Residue-by-residue replacements in an antibody Fv against a plant 14-3-3 protein

The surface covered here lies mostly on helices of a 14-3-3 protein from land plants (Embryophyta); the chain shown may be only one domain of it. 14-3-3 proteins are best known for binding phosphorylated partner proteins. The structures and the outcomes below all come from a prediction model, and no experiment has tested them.

Target: MKGDYHRYLAEFKTGAERKEAAESTLSAYKSAQDIATAELAPTHPIRLGLALNFSVFYYEILNSPDRACNLAKQAFDEAIAELDTLGEESYKDSTLIIFFIAVET
Starting design: VH: DVHLQESGPGLVKPSQSLSLTCYVTGYSKNSRLLWTWIRQFPGNKLEWMGYISTTGRTNYNPSLKNRISITRDTSKNQFFLKLNSVTAEDTASYYCAALIRDGFISFAYWGQGTTLTVSS VL: QIVLTQSPAIMSASPGEKVTLTCSASSTSKLYLLYWYQQKPGSSPKLWIYSTSNLASGVPARFSGSGSGTSYSLTISSLEAEDGASYFCHQLGVKLQTFGGGTKLEIK

A model of the two together, with the target as the first chain:
Amino acid sequence: MKGDYHRYLAEFKTGAERKEAAESTLSAYKSAQDIATAELAPTHPIRLGLALNFSVFYYEILNSPDRACNLAKQAFDEAIAELDTLGEESYKDSTLIIFFIAVET
Amino acid sequence: DVHLQESGPGLVKPSQSLSLTCYVTGYSKNSRLLWTWIRQFPGNKLEWMGYISTTGRTNYNPSLKNRISITRDTSKNQFFLKLNSVTAEDTASYYCAALIRDGFISFAYWGQGTTLTVSS
Amino acid sequence: QIVLTQSPAIMSASPGEKVTLTCSASSTSKLYLLYWYQQKPGSSPKLWIYSTSNLASGVPARFSGSGSGTSYSLTISSLEAEDGASYFCHQLGVKLQTFGGGTKLEIK
């Protein structure tokens, strides 16, 4: 059900602040990314929000600016390629998140 | 509740530099922020001056290029505006503002503003 | 550079009237985000509408926003005396942001 999916992603947002669990947090981010890539469009606001938070985790926690930039760039490029197919309601939510991804790249 | 407060000199002579500080409280470290400077001229026209992001990315209004610098000190929750070579045309109210994303909701918080006069 | 035009600069209306404020952009882009602010004399601007049509927290339901491309509007379905203020539109770009010149809404 969608409830397990949303709960999993919500825990992921809170996990970004747990520095001493960096290895566990990385594993959780990778699992969430695999799920989001398999189940959500590149323009879906949840997939985009995960990409932003994962990119920041690479940058600020893992001190990996190259991986952070590549992840953000890939998410941005994939979203832009499908932007014209968004419905009006999804466009508003997704466009704001894409804006923040673009700022941080 | 995010709160922003500007601090600066109030009066600057032509050709000198303007330096302003924005003090920020009440934001969550999970939030994504754009730390922004905006000014309002006499006659109420608003101008976006530029921003600095949480990771230090900056973008500036092209009309201010080569005169503007925005920096931050994350350890003190402060960010700064420096504007060089000011003229009377830089007389305005200066606001710091933050564009914040919390999940799917956007917030924009503005300081109360500080008036800067450029006069001999 | 995107220019945002708000006309007229001053508008008057009576309580109970429907009011529509307009904001016209000189061009568009893929990440074109349009915000609205309300500003009363002596106060800083307040976020009123974000991403074209979403009301900020605490904004009365009589306000709505709409638009696409180069044409955007803020509508008040039934004007109230407290709605007298200046209203600004704001285009959020990554490399450049611009404000409209504002419309001052005066209550008759």

Numbering runs sequentially along each chain, so it won't match the usual antibody schemes. At the start, the middle of the target's surface was greasy: Leu96, Ile97, Phe99, Phe100 and Val103. VH Leu34, Leu99, Arg101 and Phe104 lay against it, joined by VL Leu31, Leu33 and Val94. The rim was more polar. There, VH Ser53 and Thr55 hydrogen-bonded to target Glu104, and VL Ser53 to target Lys92. In each round, a replacement was compared with the parent, meaning the best design so far.

1. Round 1 made the replacement Thr55Leu in CDR-H2 of VH. Computed binding went up by a large margin, and the new design became the parent. Thr55 had touched target Tyr59 and Glu104 and hydrogen-bonded to Glu104. Leu55 kept both neighbors, reached Ala68 and Cys69 as well, and held Glu104 through its backbone. The likely reason is that a larger, greasier side chain suits this partly nonpolar pocket.

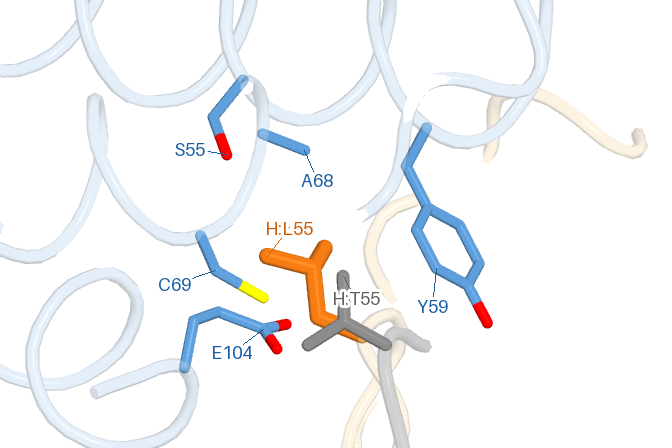
VH Thr55Leu near target Ser55, Tyr59, Ala68, Cys69 and Glu104, with the old side chain in gray, the new one in orange and the target's residues in blue. These views use one predicted model apiece and draw its polar contacts as dashes; a bond that most other predictions lack is treated as absent in the text.

2. Round 2 tried Ser53Tyr in CDR-L2 of VL. It was predicted to impair binding, so the parent stayed. Ser53 had hydrogen-bonded to target Lys92, whereas Tyr53 found no lasting contact on the target. Losing that polar partner probably contributed. Elsewhere, VH Arg101 also let go of its hydrogen bond to target Asn53.

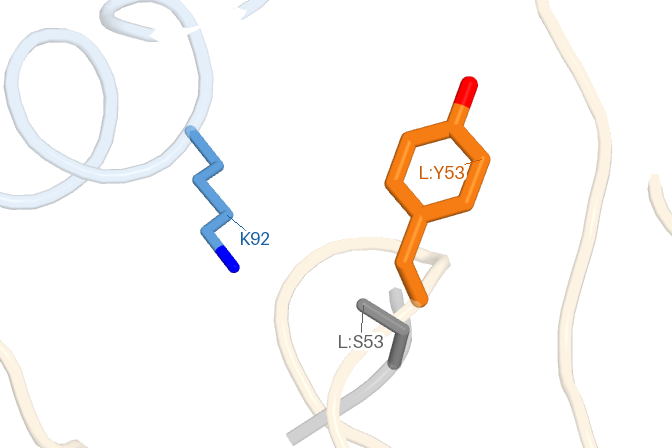
VL Ser53Tyr beside target Lys92.

3. Round 3 put isoleucine in CDR-H3 of VH, as Arg101Ile. Computed binding hardly moved, and the parent was kept. Arg101 had lain against target Leu96 and Phe100 while hydrogen-bonding to Asn53. Ile101 gave up that bond but touched Leu96, Ile97 and Phe100. Greasy contact may roughly have paid for the lost polar one.

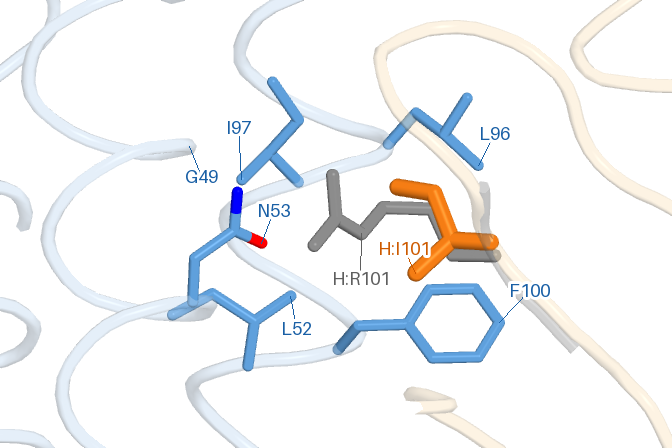
VH Arg101Ile among target Gly49, Leu52, Asn53, Leu96, Ile97 and Phe100.

4. Round 4 swapped one positive residue for another in CDR-H2 of VH: Arg57Lys. The change was predicted to stabilize the complex, clearly though not hugely, and it was carried forward. Arg57 had touched target Val103 and Glu104, and its side chain hydrogen-bonded to the backbone of Glu104. Lys57 kept only the contact with Glu104. On paper that is a loss, so the contacts don't explain the gain; all that can be said is that a positive charge still faced a negative one.

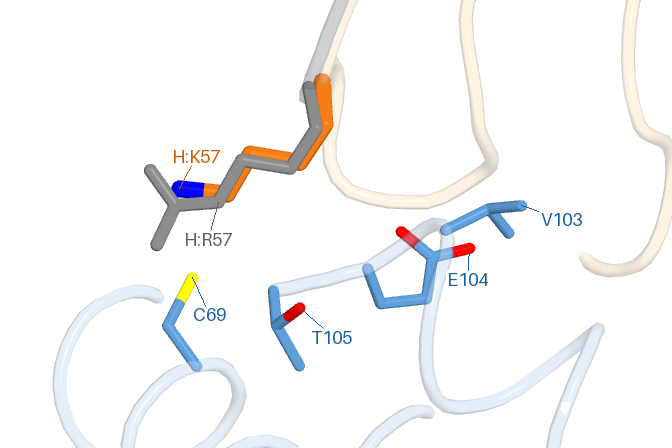
VH Arg57Lys near target Cys69, Val103, Glu104 and Thr105.

5. Round 5 replaced the glycine between those two CDR-H2 positions, as Gly56Arg in VH. No real change in computed binding followed, and the parent stood. Gly56 had made only marginal contact with target Glu104; Arg56 hydrogen-bonded to target Tyr59. A new hydrogen bond on a model is evidently no guarantee of a better prediction, perhaps because a long, flexible side chain pays a price for being held still.

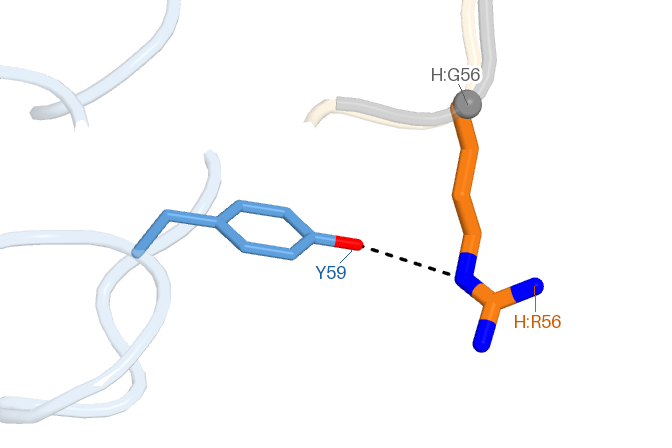
VH Gly56Arg beside target Tyr59.

6. Round 6 trimmed an aromatic residue in CDR-H3 of VH: Phe104Thr. Computed binding came out about level, so the parent was retained. Phe104 had rested on target Pro45, Asp93 and Ile97, while Thr104 touched only Asp93. Losing so much contact without a visible penalty suggests that this ring contributed little in the model.

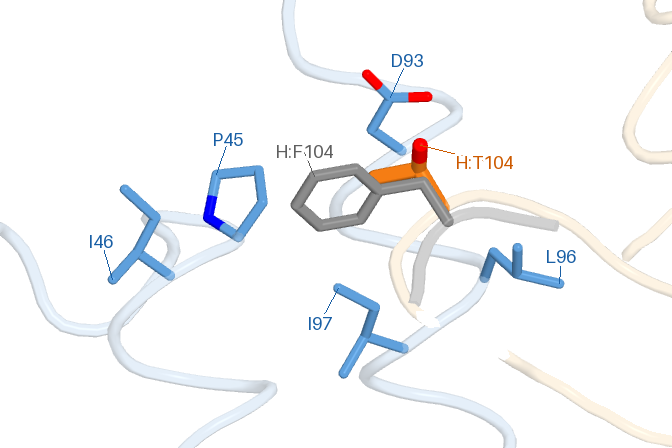
VH Phe104Thr near target Pro45, Ile46, Asp93, Leu96 and Ile97.

7. Round 7 introduced a positive charge in CDR-H2 of VH, with Thr54Lys. This was predicted to destabilize the complex badly, and the parent stayed in place. Yet Lys54 kept the old contact with target Val56 and the backbone hydrogen bond to Glu104, and added a salt bridge with Glu60. VH Arg101 lost its bond to target Asn53, but the same loss had cost nothing noticeable in round 3. The contacts leave this result unexplained.

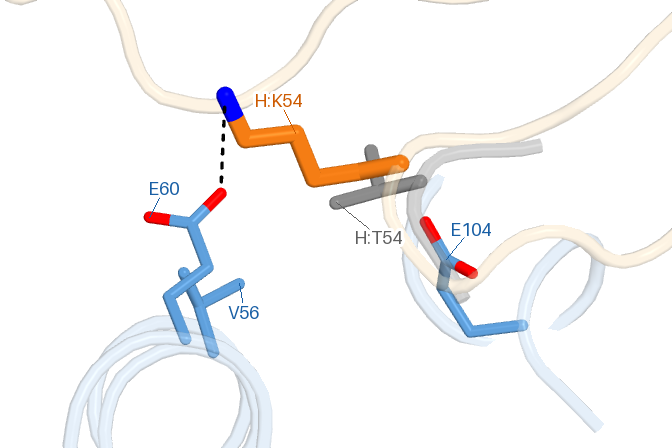
VH Thr54Lys near target Val56, Glu60 and Glu104.

8. Round 8 combined Tyr51Met in CDR-H2 of VH with Asn54Tyr in CDR-L2 of VL. Computed binding went down steeply, and the pair was dropped. Met51 still touched target Val103, as Tyr51 had. VL Asn54 had only grazed target Lys92, whereas Tyr54 lay against it and hydrogen-bonded to Asp93. Neither set of contacts accounts for the drop, and the two replacements can't be separated.

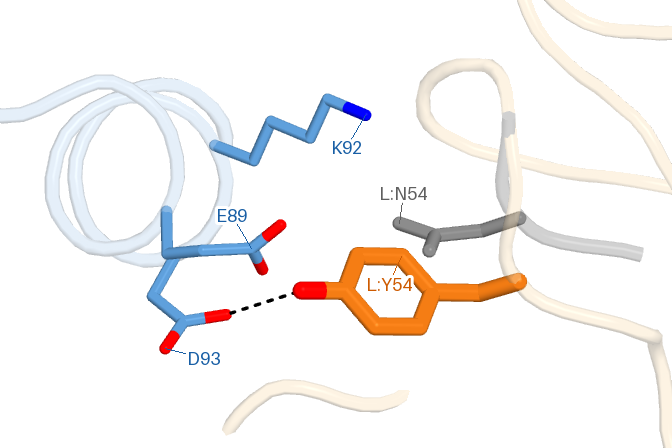
VL Asn54Tyr near target Glu89, Lys92 and Asp93.

9. Round 9 returned to the CDR-H2 position from round 1, now as Leu55Arg in VH. It was predicted to impair binding, and leucine was kept. Arg55 held on to target Tyr59 and Glu104, including the backbone hydrogen bond, and gained a hydrogen bond to target Ser55. It lost Ala68 and Cys69, the small nonpolar neighbors that Leu55 had covered. A charged side chain is probably a poor match for that part of the pocket.

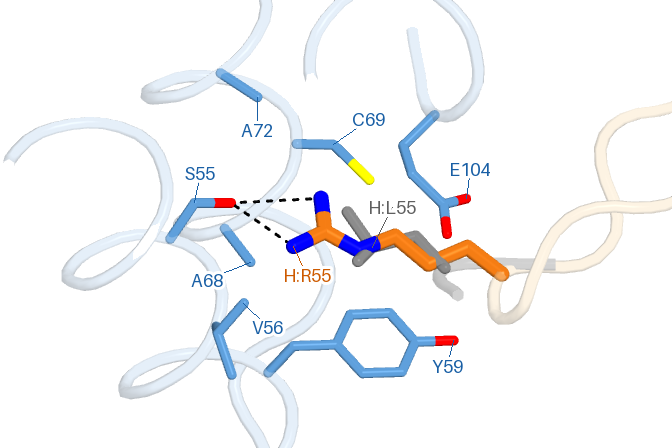
VH Leu55Arg among target Ser55, Val56, Tyr59, Ala68, Cys69, Ala72 and Glu104.

10. Round 10 placed an acid in CDR-H2 of VH, as Tyr51Asp. Computed binding was essentially unchanged, and the parent remained. Tyr51 had touched target Val103; Asp51 had no lasting contact. VL Val94 also shifted, from target Phe99 and Val103 to Phe76. The tyrosine's single contact seems to have been worth little by itself.

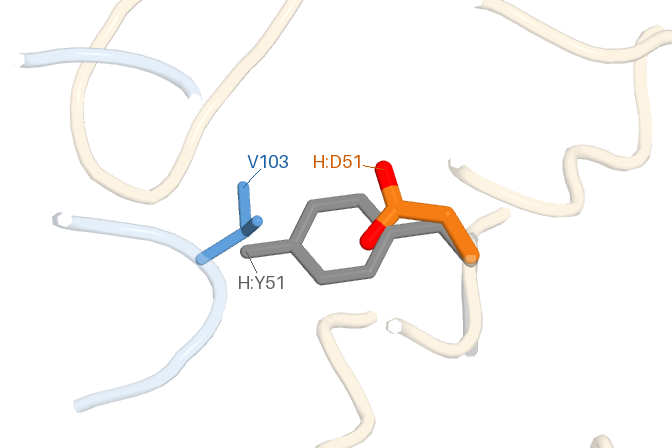
VH Tyr51Asp beside target Val103.

11. Round 11 altered CDR-L1 of VL with Tyr35Leu. Computed binding went down, so the tyrosine stayed. Tyr35 had barely reached target Leu96 and Phe100, and Leu35 had no steady contact at all. In VH, Arg101 lost its hydrogen bond to target Asn53 and Phe104 its contact with Asp93. Since Tyr35 touched the target so lightly, its role may have been to support neighboring binder residues, though the contacts don't show this.

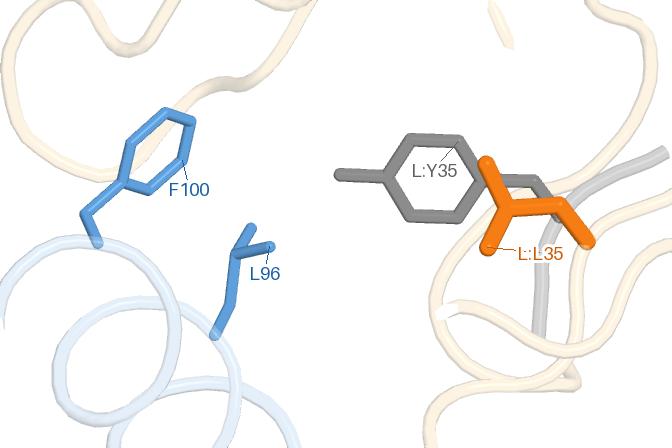
VL Tyr35Leu near target Leu96 and Phe100.

12. Round 12 tested an acid at the same CDR-H2 position as rounds 1 and 9: Leu55Glu in VH. It was predicted to destabilize the complex severely, and the parent was unchanged. The model gave no placement reliable enough to read contacts from. Leu55 had sat beside target Glu104, so like charges repelling each other is a reasonable inference.

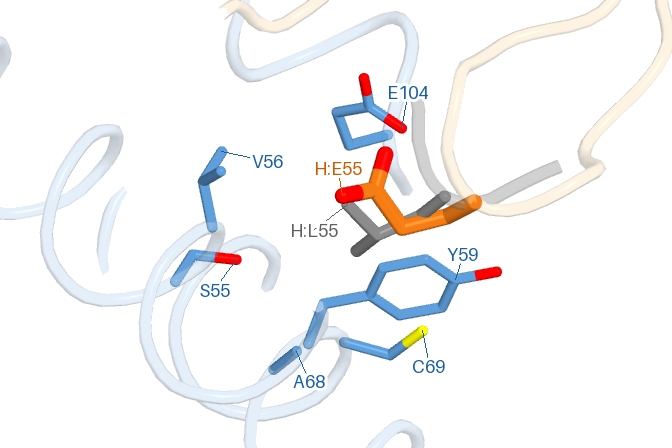
VH Leu55Glu, laid onto the earlier design's pose, near target Ser55, Val56, Tyr59, Ala68, Cys69 and Glu104.

13. Round 13 paired Leu33Pro in CDR-H1 with Arg101Leu in CDR-H3, both in VH. Together they were predicted to improve binding, and this design became the parent. Position 33 had no steady target contact before or after. Arg101 had touched target Leu52, Leu96, Ile97 and Phe100 and hydrogen-bonded to Asn53; Leu101 kept Leu96, Ile97 and Phe100. An uncharged side chain fits such greasy neighbors, but the gain can't be assigned to either replacement.

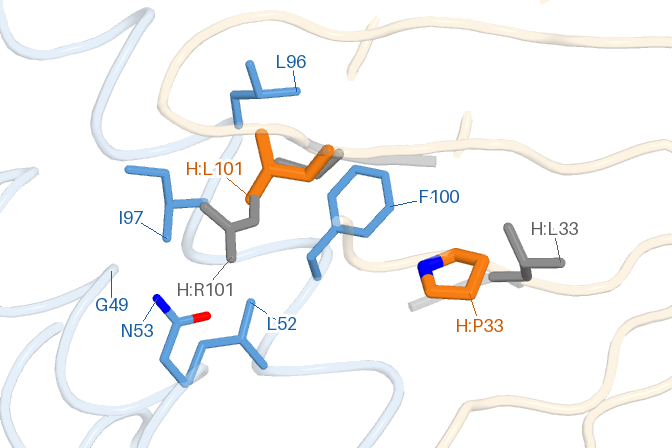
VH Leu33Pro and Arg101Leu, with target Gly49, Leu52, Asn53, Leu96, Ile97 and Phe100.

14. Round 14 installed two tyrosines in VH, Ser53Tyr in CDR-H2 and Leu101Tyr in CDR-H3. Computed binding went down sharply, and the parent held. Tyr53 touched target Val103 and Glu104 but lost Ser53's hydrogen bond to Glu104. Tyr101 kept Leu101's neighbors and added Leu52. Meanwhile, Thr54 and Leu55 lost their backbone hydrogen bonds to Glu104. Extra bulk may have disturbed CDR-H2, though which tyrosine was responsible is unknown.

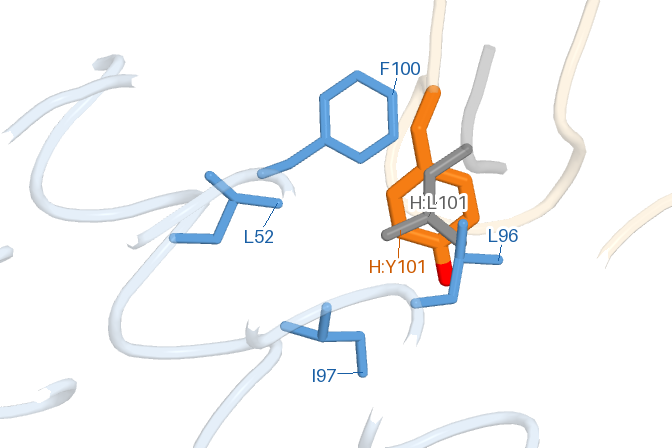
VH Leu101Tyr near target Leu52, Leu96, Ile97 and Phe100.

15. Round 15 changed CDR-H3 of VH twice, with Leu101Val and Gly103Gln. The pair was predicted to impair binding, and the parent was kept. Val101 touched the same target residues as Leu101: Leu96, Ile97 and Phe100. Gly103 had only brushed Ile97, and Gln103 made no steady contact. Valine's smaller size may have filled the space less well, but glutamine could equally be to blame.

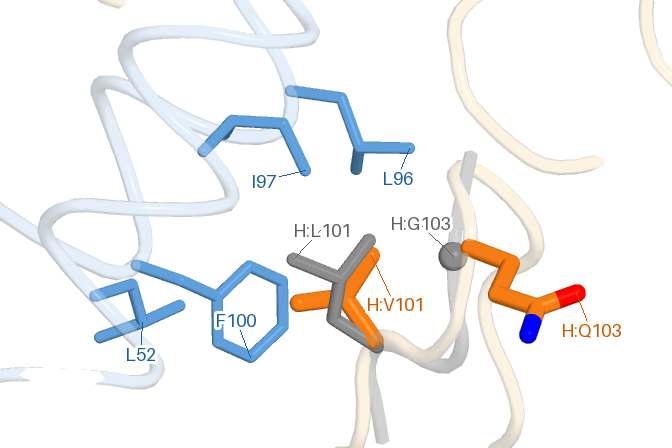
VH Leu101Val and Gly103Gln, with target Leu52, Leu96, Ile97 and Phe100.

16. Round 16 brought two valines into VL, Lys30Val in CDR-L1 and Tyr50Val in the framework. Computed binding fell heavily, and the parent stood. Lys30 had touched target Leu83 and formed a salt bridge with Asp84, while Tyr50 had lain against Leu96. Neither valine kept any steady contact, and VL Leu31 lost Ile80 and Leu83. The loss of charge pairing and aromatic surface fits the drop, without showing which mattered more.

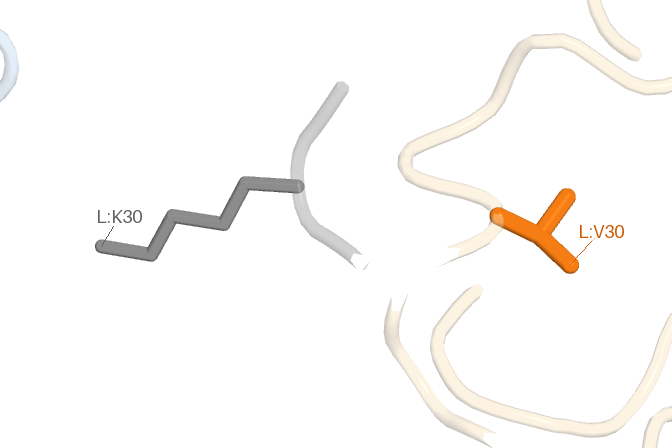
VL Lys30Val, with the old binder laid onto the new pose and no target residue close enough to be drawn.

The best design overall was the one from round 13. It differs from the start by Leu33Pro, Thr55Leu, Arg57Lys and Arg101Leu, all in VH, and its computed binding is far better than the starting design's.

Final design: VH: DVHLQESGPGLVKPSQSLSLTCYVTGYSKNSRPLWTWIRQFPGNKLEWMGYISTLGKTNYNPSLKNRISITRDTSKNQFFLKLNSVTAEDTASYYCAALILDGFISFAYWGQGTTLTVSS VL: QIVLTQSPAIMSASPGEKVTLTCSASSTSKLYLLYWYQQKPGSSPKLWIYSTSNLASGVPARFSGSGSGTSYSLTISSLEAEDGASYFCHQLGVKLQTFGGGTKLEIK

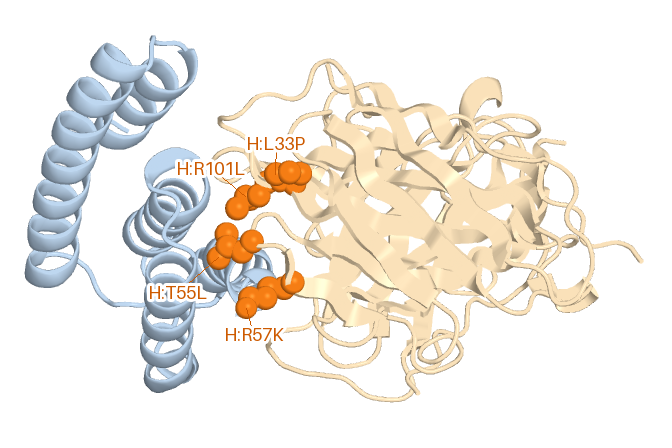
The whole final complex, with the target in pale blue, the binder in pale orange and the side chains that differ from the start as orange spheres.

What does this target want from a binder? The clearest lesson concerns VH 55, beside target Tyr59, Ala68, Cys69 and Glu104. The predictions favored leucine there over threonine, arginine and, most of all, glutamate. Next to it, they favored lysine over arginine at VH 57, facing Glu104, and threonine over lysine at VH 54. At VH 101, against target Leu96, Ile97 and Phe100, they leaned toward a mid-sized greasy residue. Leucine did best, isoleucine roughly matched arginine, and valine and tyrosine did worse, but every round there except the isoleucine one carried a second replacement. On the VL side, they favored keeping Ser53 near Lys92 and Tyr35 behind the contact surface. Keeping Lys30 near Asp84 and Tyr50 on Leu96 also looks wise, though those two were only changed together. VH 51, 56 and 104 tolerated the single replacements tried, so they look like freer positions. The things to avoid are an acid beside Glu104, a charge over the Ala68 and Cys69 patch, and trust in a new hydrogen bond or salt bridge for its own sake: several designs gained one and were still predicted to bind no better, or worse.